The starting design is a 94-residue minibinder that has no reliably predicted position on its target, the quinol monooxygenase YgiN from Alphaproteobacteria. All structures and outcomes described here are computed rather than measured, and real binding may differ.

Target sequence: MSKARLLVELDVIPDQADAFVAMFLSEFVSRSRTEDGCEQYELWRDPANPAKMTIIEVWRDQAALDVHLSQSWFGDWAPKMEAMQATPLVVRALASVED

Starting binder sequence: MVLEGLSEEELKEALEELKRMVREILEKYPGSGVMVFYIAAVARLLEDGDKSVVDPEKIEGMKKILEKLKAREIVKEAFKYLIEVLEALLKAQQ

Backbone model:
């Protein structure tokens, strides 16, 4: 089984960028890192444009990612996260060339 | 559309339709938001026999999310259909 690796790109509404970071750390990062199969879960932001951000995710396999996405808390918070975005997020699912 | 109870064949057909809807959304609207991946994830869990999402409280929570969801109509329709499948599975457990 190969790992599930995601780069999730998003543009946050600029005057909400700091609030987004605080919310994301509190509601997404803290919960996601406790989940079985979560190997990496981080939020990075572009220092030249702090409203441009990328979520970095690595999961043990697709099943672990599917369980993560199906959590009740995730379903509750995902629409709230999207309401702070200037544009819809873009998900890039990647494989390591060493897989 | 409300599904009353699901046979194993009806469930398989419903899950294939959900996957088709997700594929169509992603082809037409590549930046479609996280709810499309949520729908796909639940569909895959059901296909693999994981019934943890077939739960009255989780289904009611999904209905509340749908009411507030700011997404394209095609995404909302896929989410609504997923909820209908889950409700039918819940009834079949009775």
């Amino acid at each position: 089984m190969s790992k599930a690796r995601l780069l999730v790109e998003l543009d946050v509404i600029p005057d909400q960028a700091d609030a987004f970071v605080a919310m994301f750390l509190s509601e997404f990062v803290s919960r996601s890192r406790t989940e079985d199969g979560c190997e990496q879960y981080e939020l990075w932001r572009d220092p030249a444009n702090p409203a441009k951000m990328t979520i970095i995710e690595v999961w043990r396999d697709q099943a672990a990612l599917d369980v993560h996405l199906s959590q009740s808390w995730f379903g509750d918070w995902a629409p709230k996260m999207e309401a702070m975005q200037a544009t819809p997020l873009v998900v890039r699912a990647l494989a390591s060339v060493e897989d | 559309m409300v599904l009353e109870g699901l046979s194993e064949e009806e469930l398989k057909e419903a899950l294939e339709e959900l996957k088709r809807m997700v594929r169509e959304i992603l082809e037409k609207y590549p930046g479609s938001g996280v709810m499309v991946f949520y729908i796909a994830a639940v569909a895959r869990l059901l296909e693999d026999g994981d019934k943890s999402v077939v739960d009255p409280e989780k289904i009611e929570g999904m209905k509340k999310i749908l009411e507030k969801l700011k997404a394209r109509e095609i995404v909302k329709e896929a989410f609504k259909y997923l909820i209908e499948v889950l409700e039918a599975l819940l009834k079949a457990q009775q």

The first variant, R44K, ranks lower than the starting design. Lysine keeps the positive charge at this position in binder helix 2 but gives up arginine's broad, hydrogen-bonding guanidinium group. Neither design is placed reliably, so contacts cannot explain the difference.

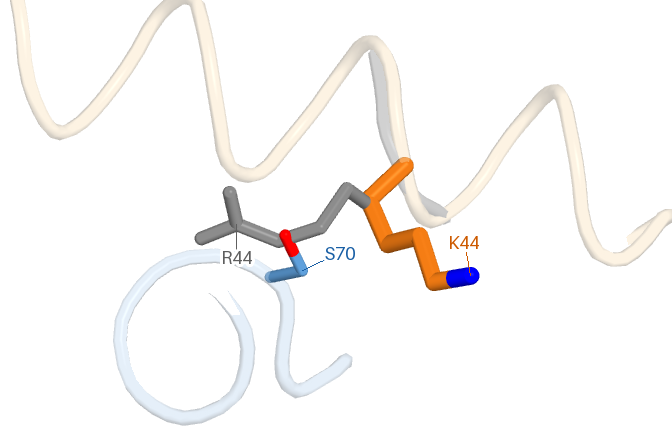
R44K near target Ser70, with the old binder laid onto the new pose, the old side chain in gray, the new one in orange and target residues in blue. Throughout, dashed lines are the polar contacts of just the one model drawn; some don't hold up in repeat predictions, and the text doesn't count them.

L45F, also made on the starting design, reduces predicted binding. An aromatic ring replaces a branched aliphatic side chain in helix 2, and the binder's position remains too uncertain to interpret.

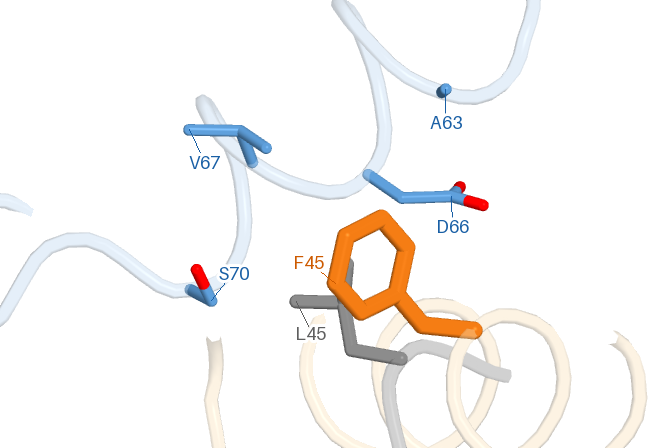
L45F with target Ala63, Asp66, Val67 and Ser70.

With Y38I, the modelled interaction gets much stronger. The binder now takes a defined position, with Ile38 in helix 2 resting against target Leu69 and Trp73. A compact nonpolar side chain probably suits this hydrophobic patch better than tyrosine's long, hydroxyl-tipped ring. This becomes the best design so far.

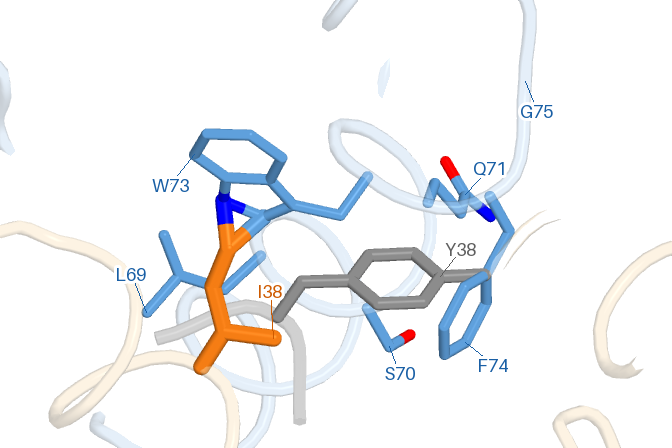
Y38I among target Leu69, Ser70, Gln71, Trp73, Phe74 and Gly75.

Adding L69S greatly improves predicted binding. The binder's Leu69, in a loop, has no consistent target contact, and serine only grazes target Glu82. The gains appear elsewhere, as binder Lys58 meets target Ser72 and binder Ile65 meets target Ala78. A small polar loop residue may let the neighbouring helix 3 settle more closely. L69S is carried forward with Y38I.

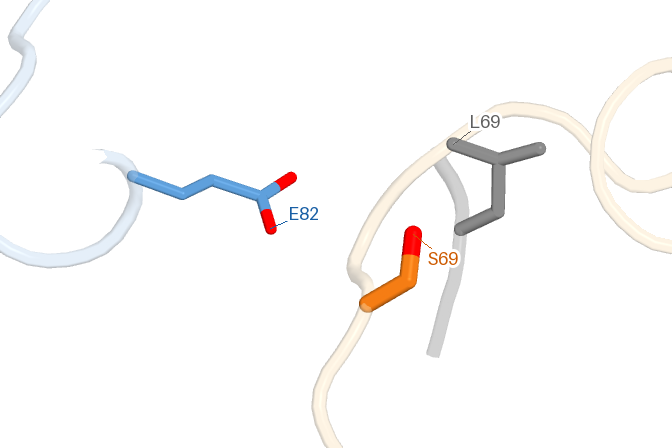
L69S beside target Glu82.

A41W is predicted to destabilize the complex severely. Binder Ala41, in helix 2, lies against target Asp66 and Leu69, whereas the tryptophan variant has no dependable placement. A space that suits a methyl group probably cannot hold an indole ring.

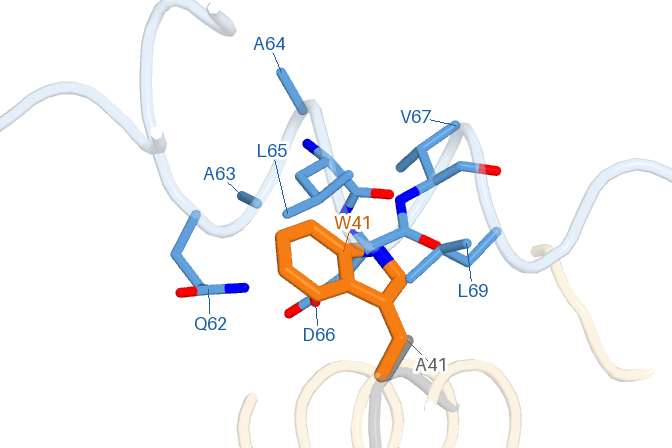
A41W laid onto the earlier design's pose, with target Gln62 through Val67 and Leu69.

A41G+R44K ranks far lower than the best design so far, and its docking becomes uncertain. Glycine removes the methyl group facing target Asp66 and Leu69 and tends to loosen helices. Lysine replaces binder Arg44, which lies along target Gln62 and Asp66 and forms a salt bridge with the latter. R44K alone also ranks lower on the starting design, but its share of this loss is unknown.

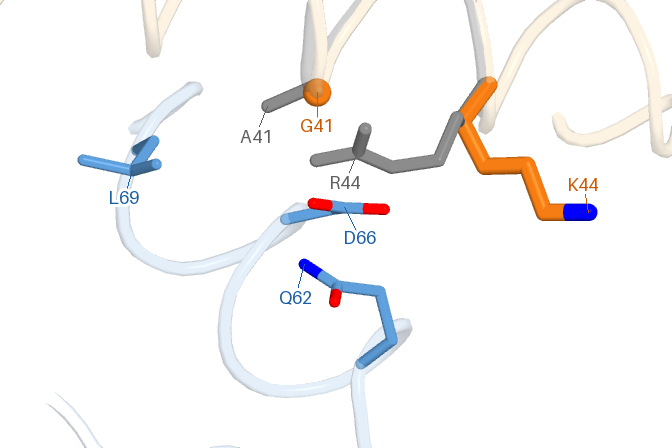
A41G+R44K overlaid on the earlier design's pose, near target Gln62, Asp66 and Leu69.

Predicted binding falls sharply with G31Y. Binder Gly31 sits in a loop that skims target Pro88, Leu89 and Val90, and with tyrosine there the binder loses its defined position. The large ring may crowd the target or reshape the loop.

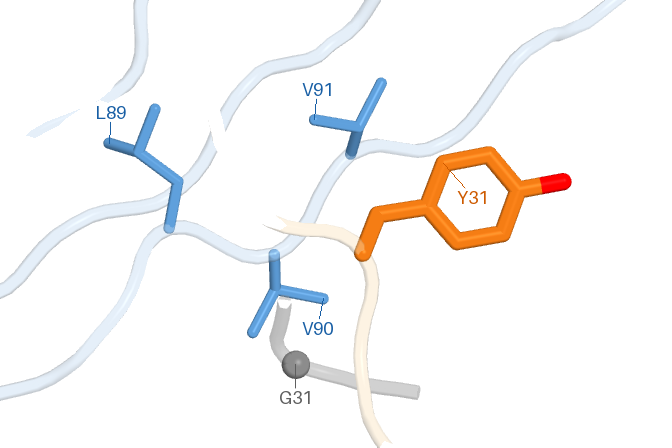
G31Y laid onto the earlier design's pose, beside target Leu89, Val90 and Val91.

K58E makes the modelled interaction much weaker. Binder Lys58, in helix 3, rests on target Ser72, while the glutamate variant cannot be placed reliably. A shorter, negative side chain may be a poor match for a surface that carries target Asp66 and Asp76.

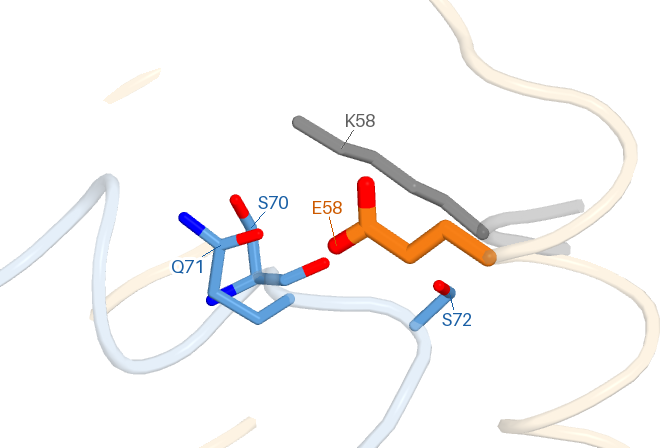
K58E overlaid on the earlier design's pose, with target Ser70, Gln71 and Ser72.

F37H+K70Q improves predicted binding. In binder helix 2, histidine keeps the contact that phenylalanine makes with target Val91, using a smaller, more polar ring. In the loop, binder Lys70 has a backbone hydrogen bond to target Glu82, whereas Gln70 has no lasting contact. Meanwhile, binder Lys58 gains packing and a hydrogen bond with target Ser70, which may outweigh that loss. Neither mutation can be credited alone, and both join Y38I and L69S in the best design so far.

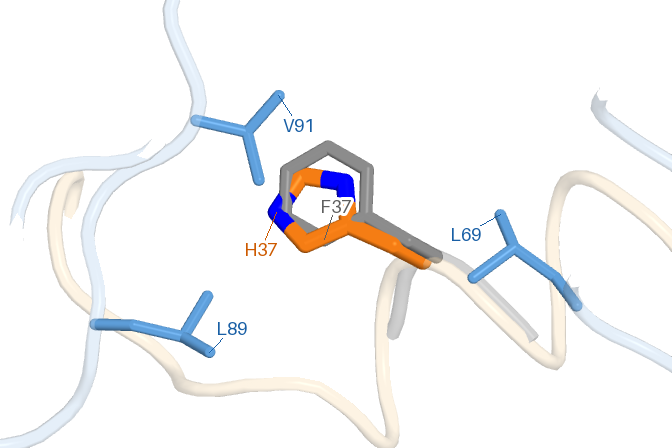
F37H with target Leu69, Leu89 and Val91.

V42H+L45Y ranks far lower than this updated design. Before the change, binder Val42 brushes target Ser70, and binder Leu45 fits against target Asp66 and Val67. Afterwards, no clear binding position remains. Two larger, more polar side chains may keep helix 2 from lying flat.

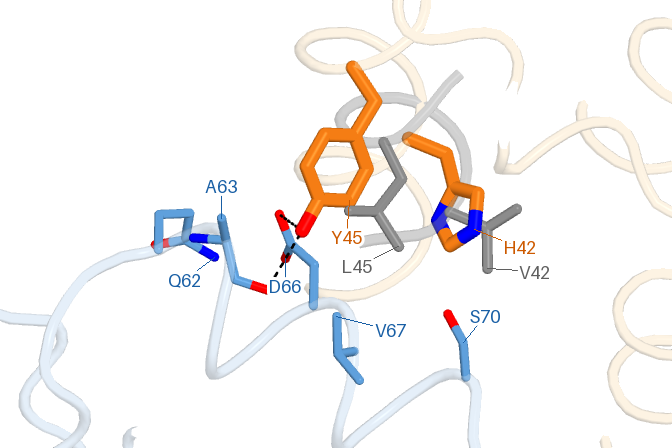
V42H+L45Y facing target Gln62, Ala63, Asp66, Val67 and Ser70.

L45Y alone also greatly reduces predicted binding. Exchanging the leucine that covers target Asp66 and Val67 is therefore enough to unsettle the docking, although this does not show that V42H is harmless. Together with L45F, the result suggests that aromatic rings fit poorly here.

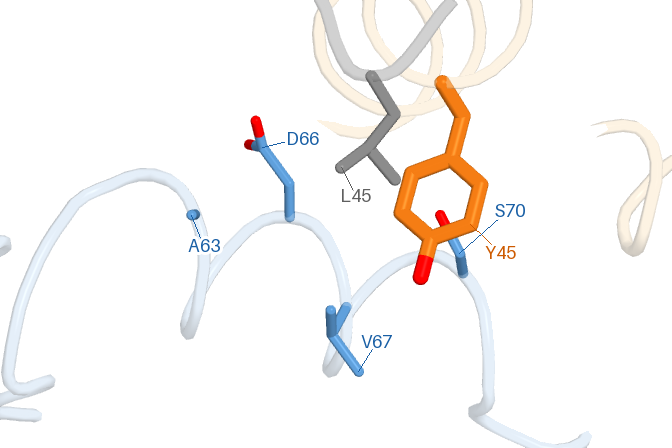
L45Y beside target Ala63, Asp66, Val67 and Ser70.

With E57L, the modelled interaction gets far weaker and the binder's placement becomes unreliable. Binder Glu57, in helix 3, makes only glancing contact with target Ser72, which does not explain so large an effect. Its charge may matter for keeping that side of the helix turned toward water.

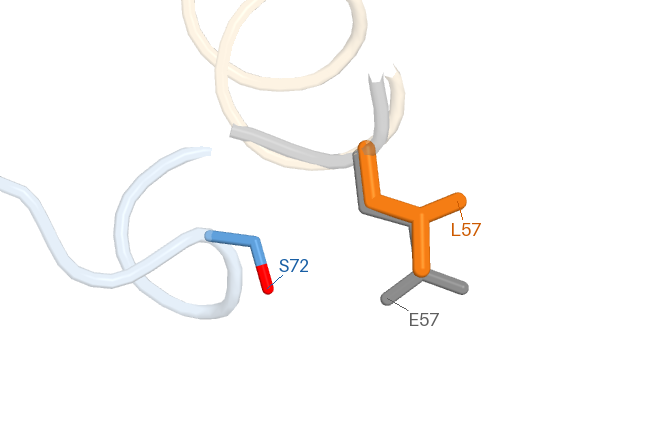
E57L laid onto the earlier design's pose, near target Ser72.

K58Q is predicted to destabilize the complex greatly. Glutamine still lies against target Ser70 and hydrogen-bonds to its backbone, but lacks lysine's contact with target Ser72. Binder Gly33 loses its backbone hydrogen bond with target Leu89, and binder Arg44 its packing against target Asp66. In exchange, binder Ser32 gains a backbone bond with target Val91, and binder Ile38 regains packing against target Leu69. Since glutamate also ranks far lower here, lysine's reach, its positive charge or both seem important.

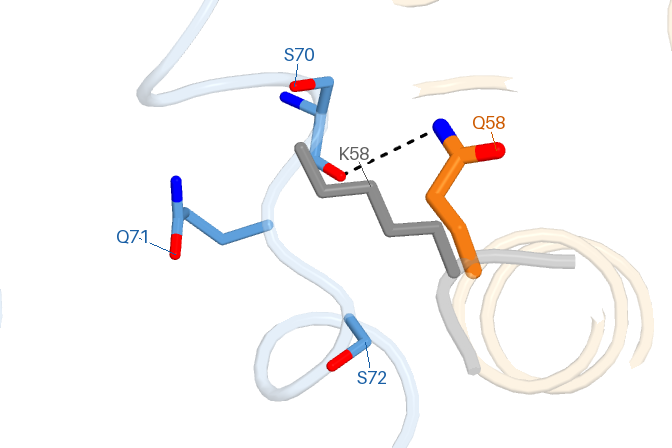
K58Q with target Ser70, Gln71 and Ser72.

L45S ranks much lower. Serine hardly reaches target Asp66, where leucine covers both Asp66 and Val67. Binder Val34 and Ile38 gain contact with target Phe74, but the hydrogen bonds from binder Gly33 to target Leu89 and from binder Lys58 to target Ser70 disappear, as does the packing of binder Arg44 against target Asp66. With both larger and smaller replacements ranking lower, position 45 appears to need a medium-sized aliphatic side chain.

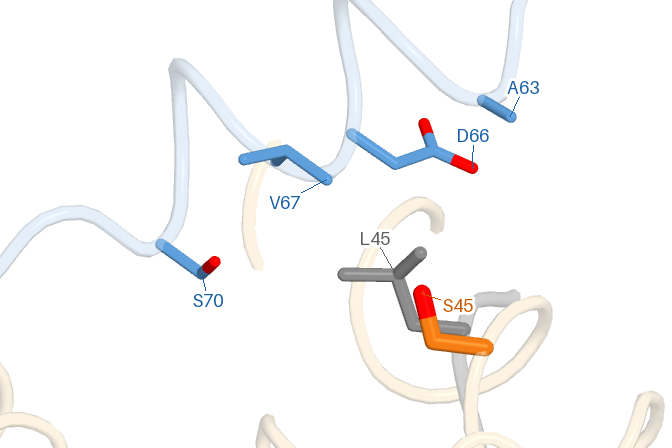
L45S opposite target Ala63, Asp66, Val67 and Ser70.

G33V strongly reduces predicted binding. The backbone of binder Gly33, in a loop, hydrogen-bonds to the backbone of target Leu89. Valine loses this bond and only brushes target Glu82 and Pro88, while binder Lys58 stops packing against target Ser70. Having no side chain probably lets glycine bring the two backbones together.

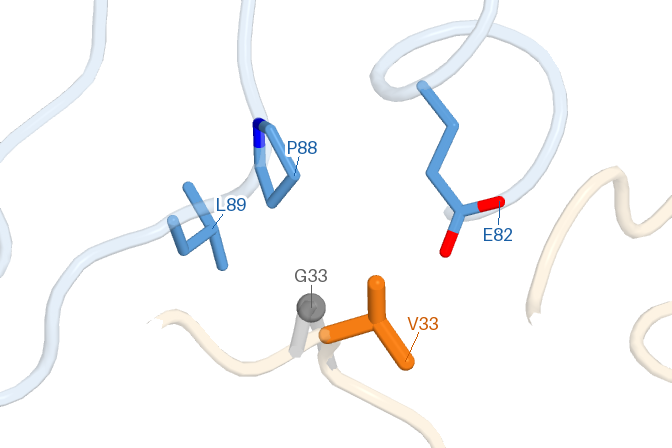
G33V near target Glu82, Pro88 and Leu89.

V34A+E57I weakens the modelled interaction by a wide margin. Binder Val34, in helix 2, lightly touches target Phe74, Ala78 and Leu89, and binder Glu57 grazes target Ser72. The variant has no settled position. This echoes E57L, but the trimmed valine could also contribute.

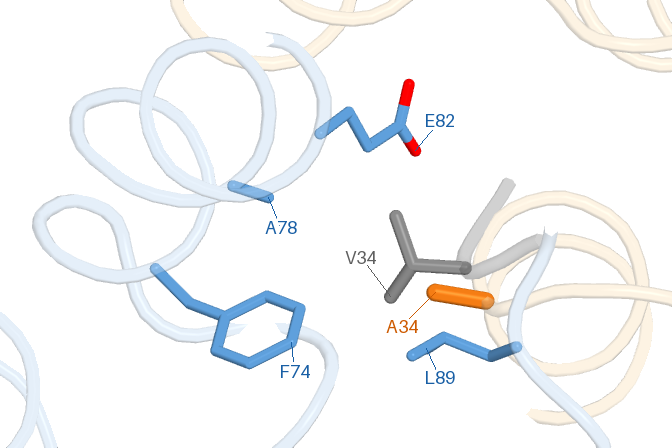
V34A with target Phe74, Ala78, Glu82 and Leu89.

G33I+E57L ranks far lower. Binder Ile33 has no steady contact in place of glycine's backbone bond to target Leu89, while binder Leu57 skims target Ser72 much as glutamate does. Either mutation could be responsible, since isoleucine branches near the backbone like the valine in G33V, and E57L is costly alone.

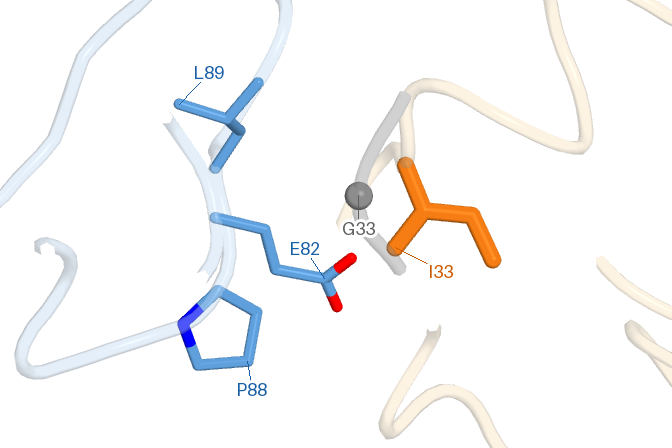
G33I beside target Glu82, Pro88 and Leu89.

Predicted binding is reduced by M35D+K64R. Binder position 35 has no consistent target contact with either side chain, though aspartate may disturb helix 2 itself. In helix 3, Arg64 keeps lysine's salt bridge to target Asp76 and trades packing against target Gly75 for a hydrogen bond to its backbone. Binder Val34 gains packing against target Leu89, but binder Lys58 loses its hold on target Ser70. That loss may explain the result, though it cannot be assigned to either mutation.

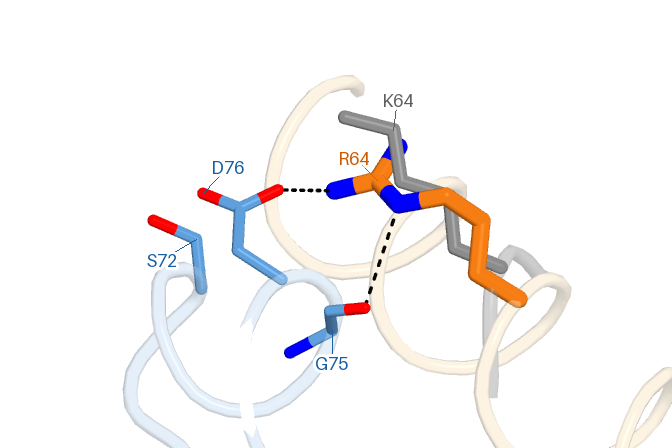
K64R with target Ser72, Gly75 and Asp76.

G31D leaves predicted binding essentially unchanged, and glycine is kept. Aspartate makes the same faint contacts with target Pro88, Leu89 and Val90. This loop position can evidently accept a side chain, so the loss with G31Y more likely reflects tyrosine's bulk or aromatic character than a strict need for glycine.

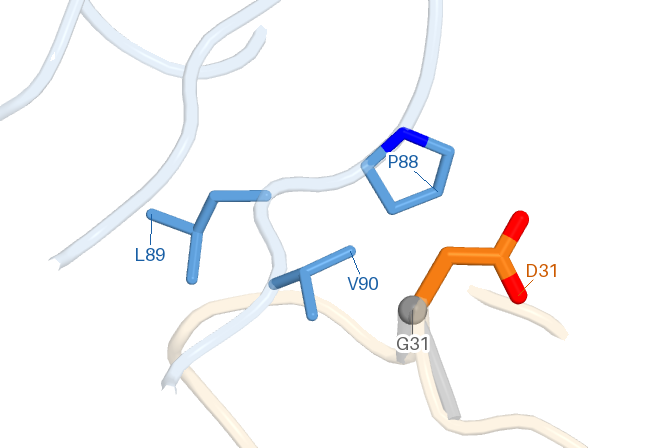
G31D alongside target Pro88, Leu89 and Val90.

The best design overall is F37H+Y38I+L69S+K70Q. It ranks far higher than the starting design and has a confidently predicted interface.

Final binder sequence: MVLEGLSEEELKEALEELKRMVREILEKYPGSGVMVHIIAAVARLLEDGDKSVVDPEKIEGMKKILEKSQAREIVKEAFKYLIEVLEALLKAQQ

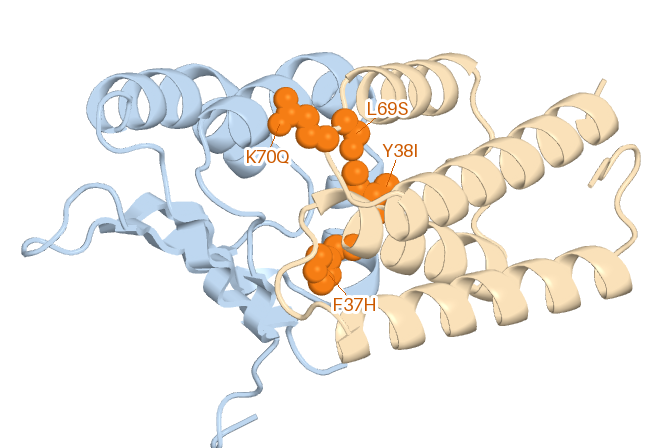
The whole final complex, with the target in pale blue, the binder in pale orange and the side chains that differ from the start as orange spheres.

Against this target, the predictions favor a binder that lays two closely fitting helices across the surface, each pairing a positive side chain with a target aspartate. On helix 2, that means a small Ala41 against target Asp66 and Leu69, Arg44 lying along target Gln62 and forming a salt bridge with Asp66, and an aliphatic Leu45 over target Asp66 and Val67. A ring at binder position 37 covers target Val91. On helix 3, Lys58 reaches target Ser70 and Ser72, and Lys64 pairs with target Asp76. Binder Ile65 lies against target Phe74, Gly75, Ala78 and Pro79, and binder Lys68 against target Pro79, although no variant tests these two positions.

The predictions also favor glycine at binder position 33 for its backbone bond to target Leu89. Isoleucine at binder position 38 and serine at 69 bring the largest predicted gains, yet neither is among the main final contacts, so they may act by helping the binder seat itself. The binder changes to avoid are bulky rings at 31, 41 and 45, serine at 45, branched side chains at 33, a hydrophobic replacement for Glu57, and glutamine or glutamate in place of Lys58.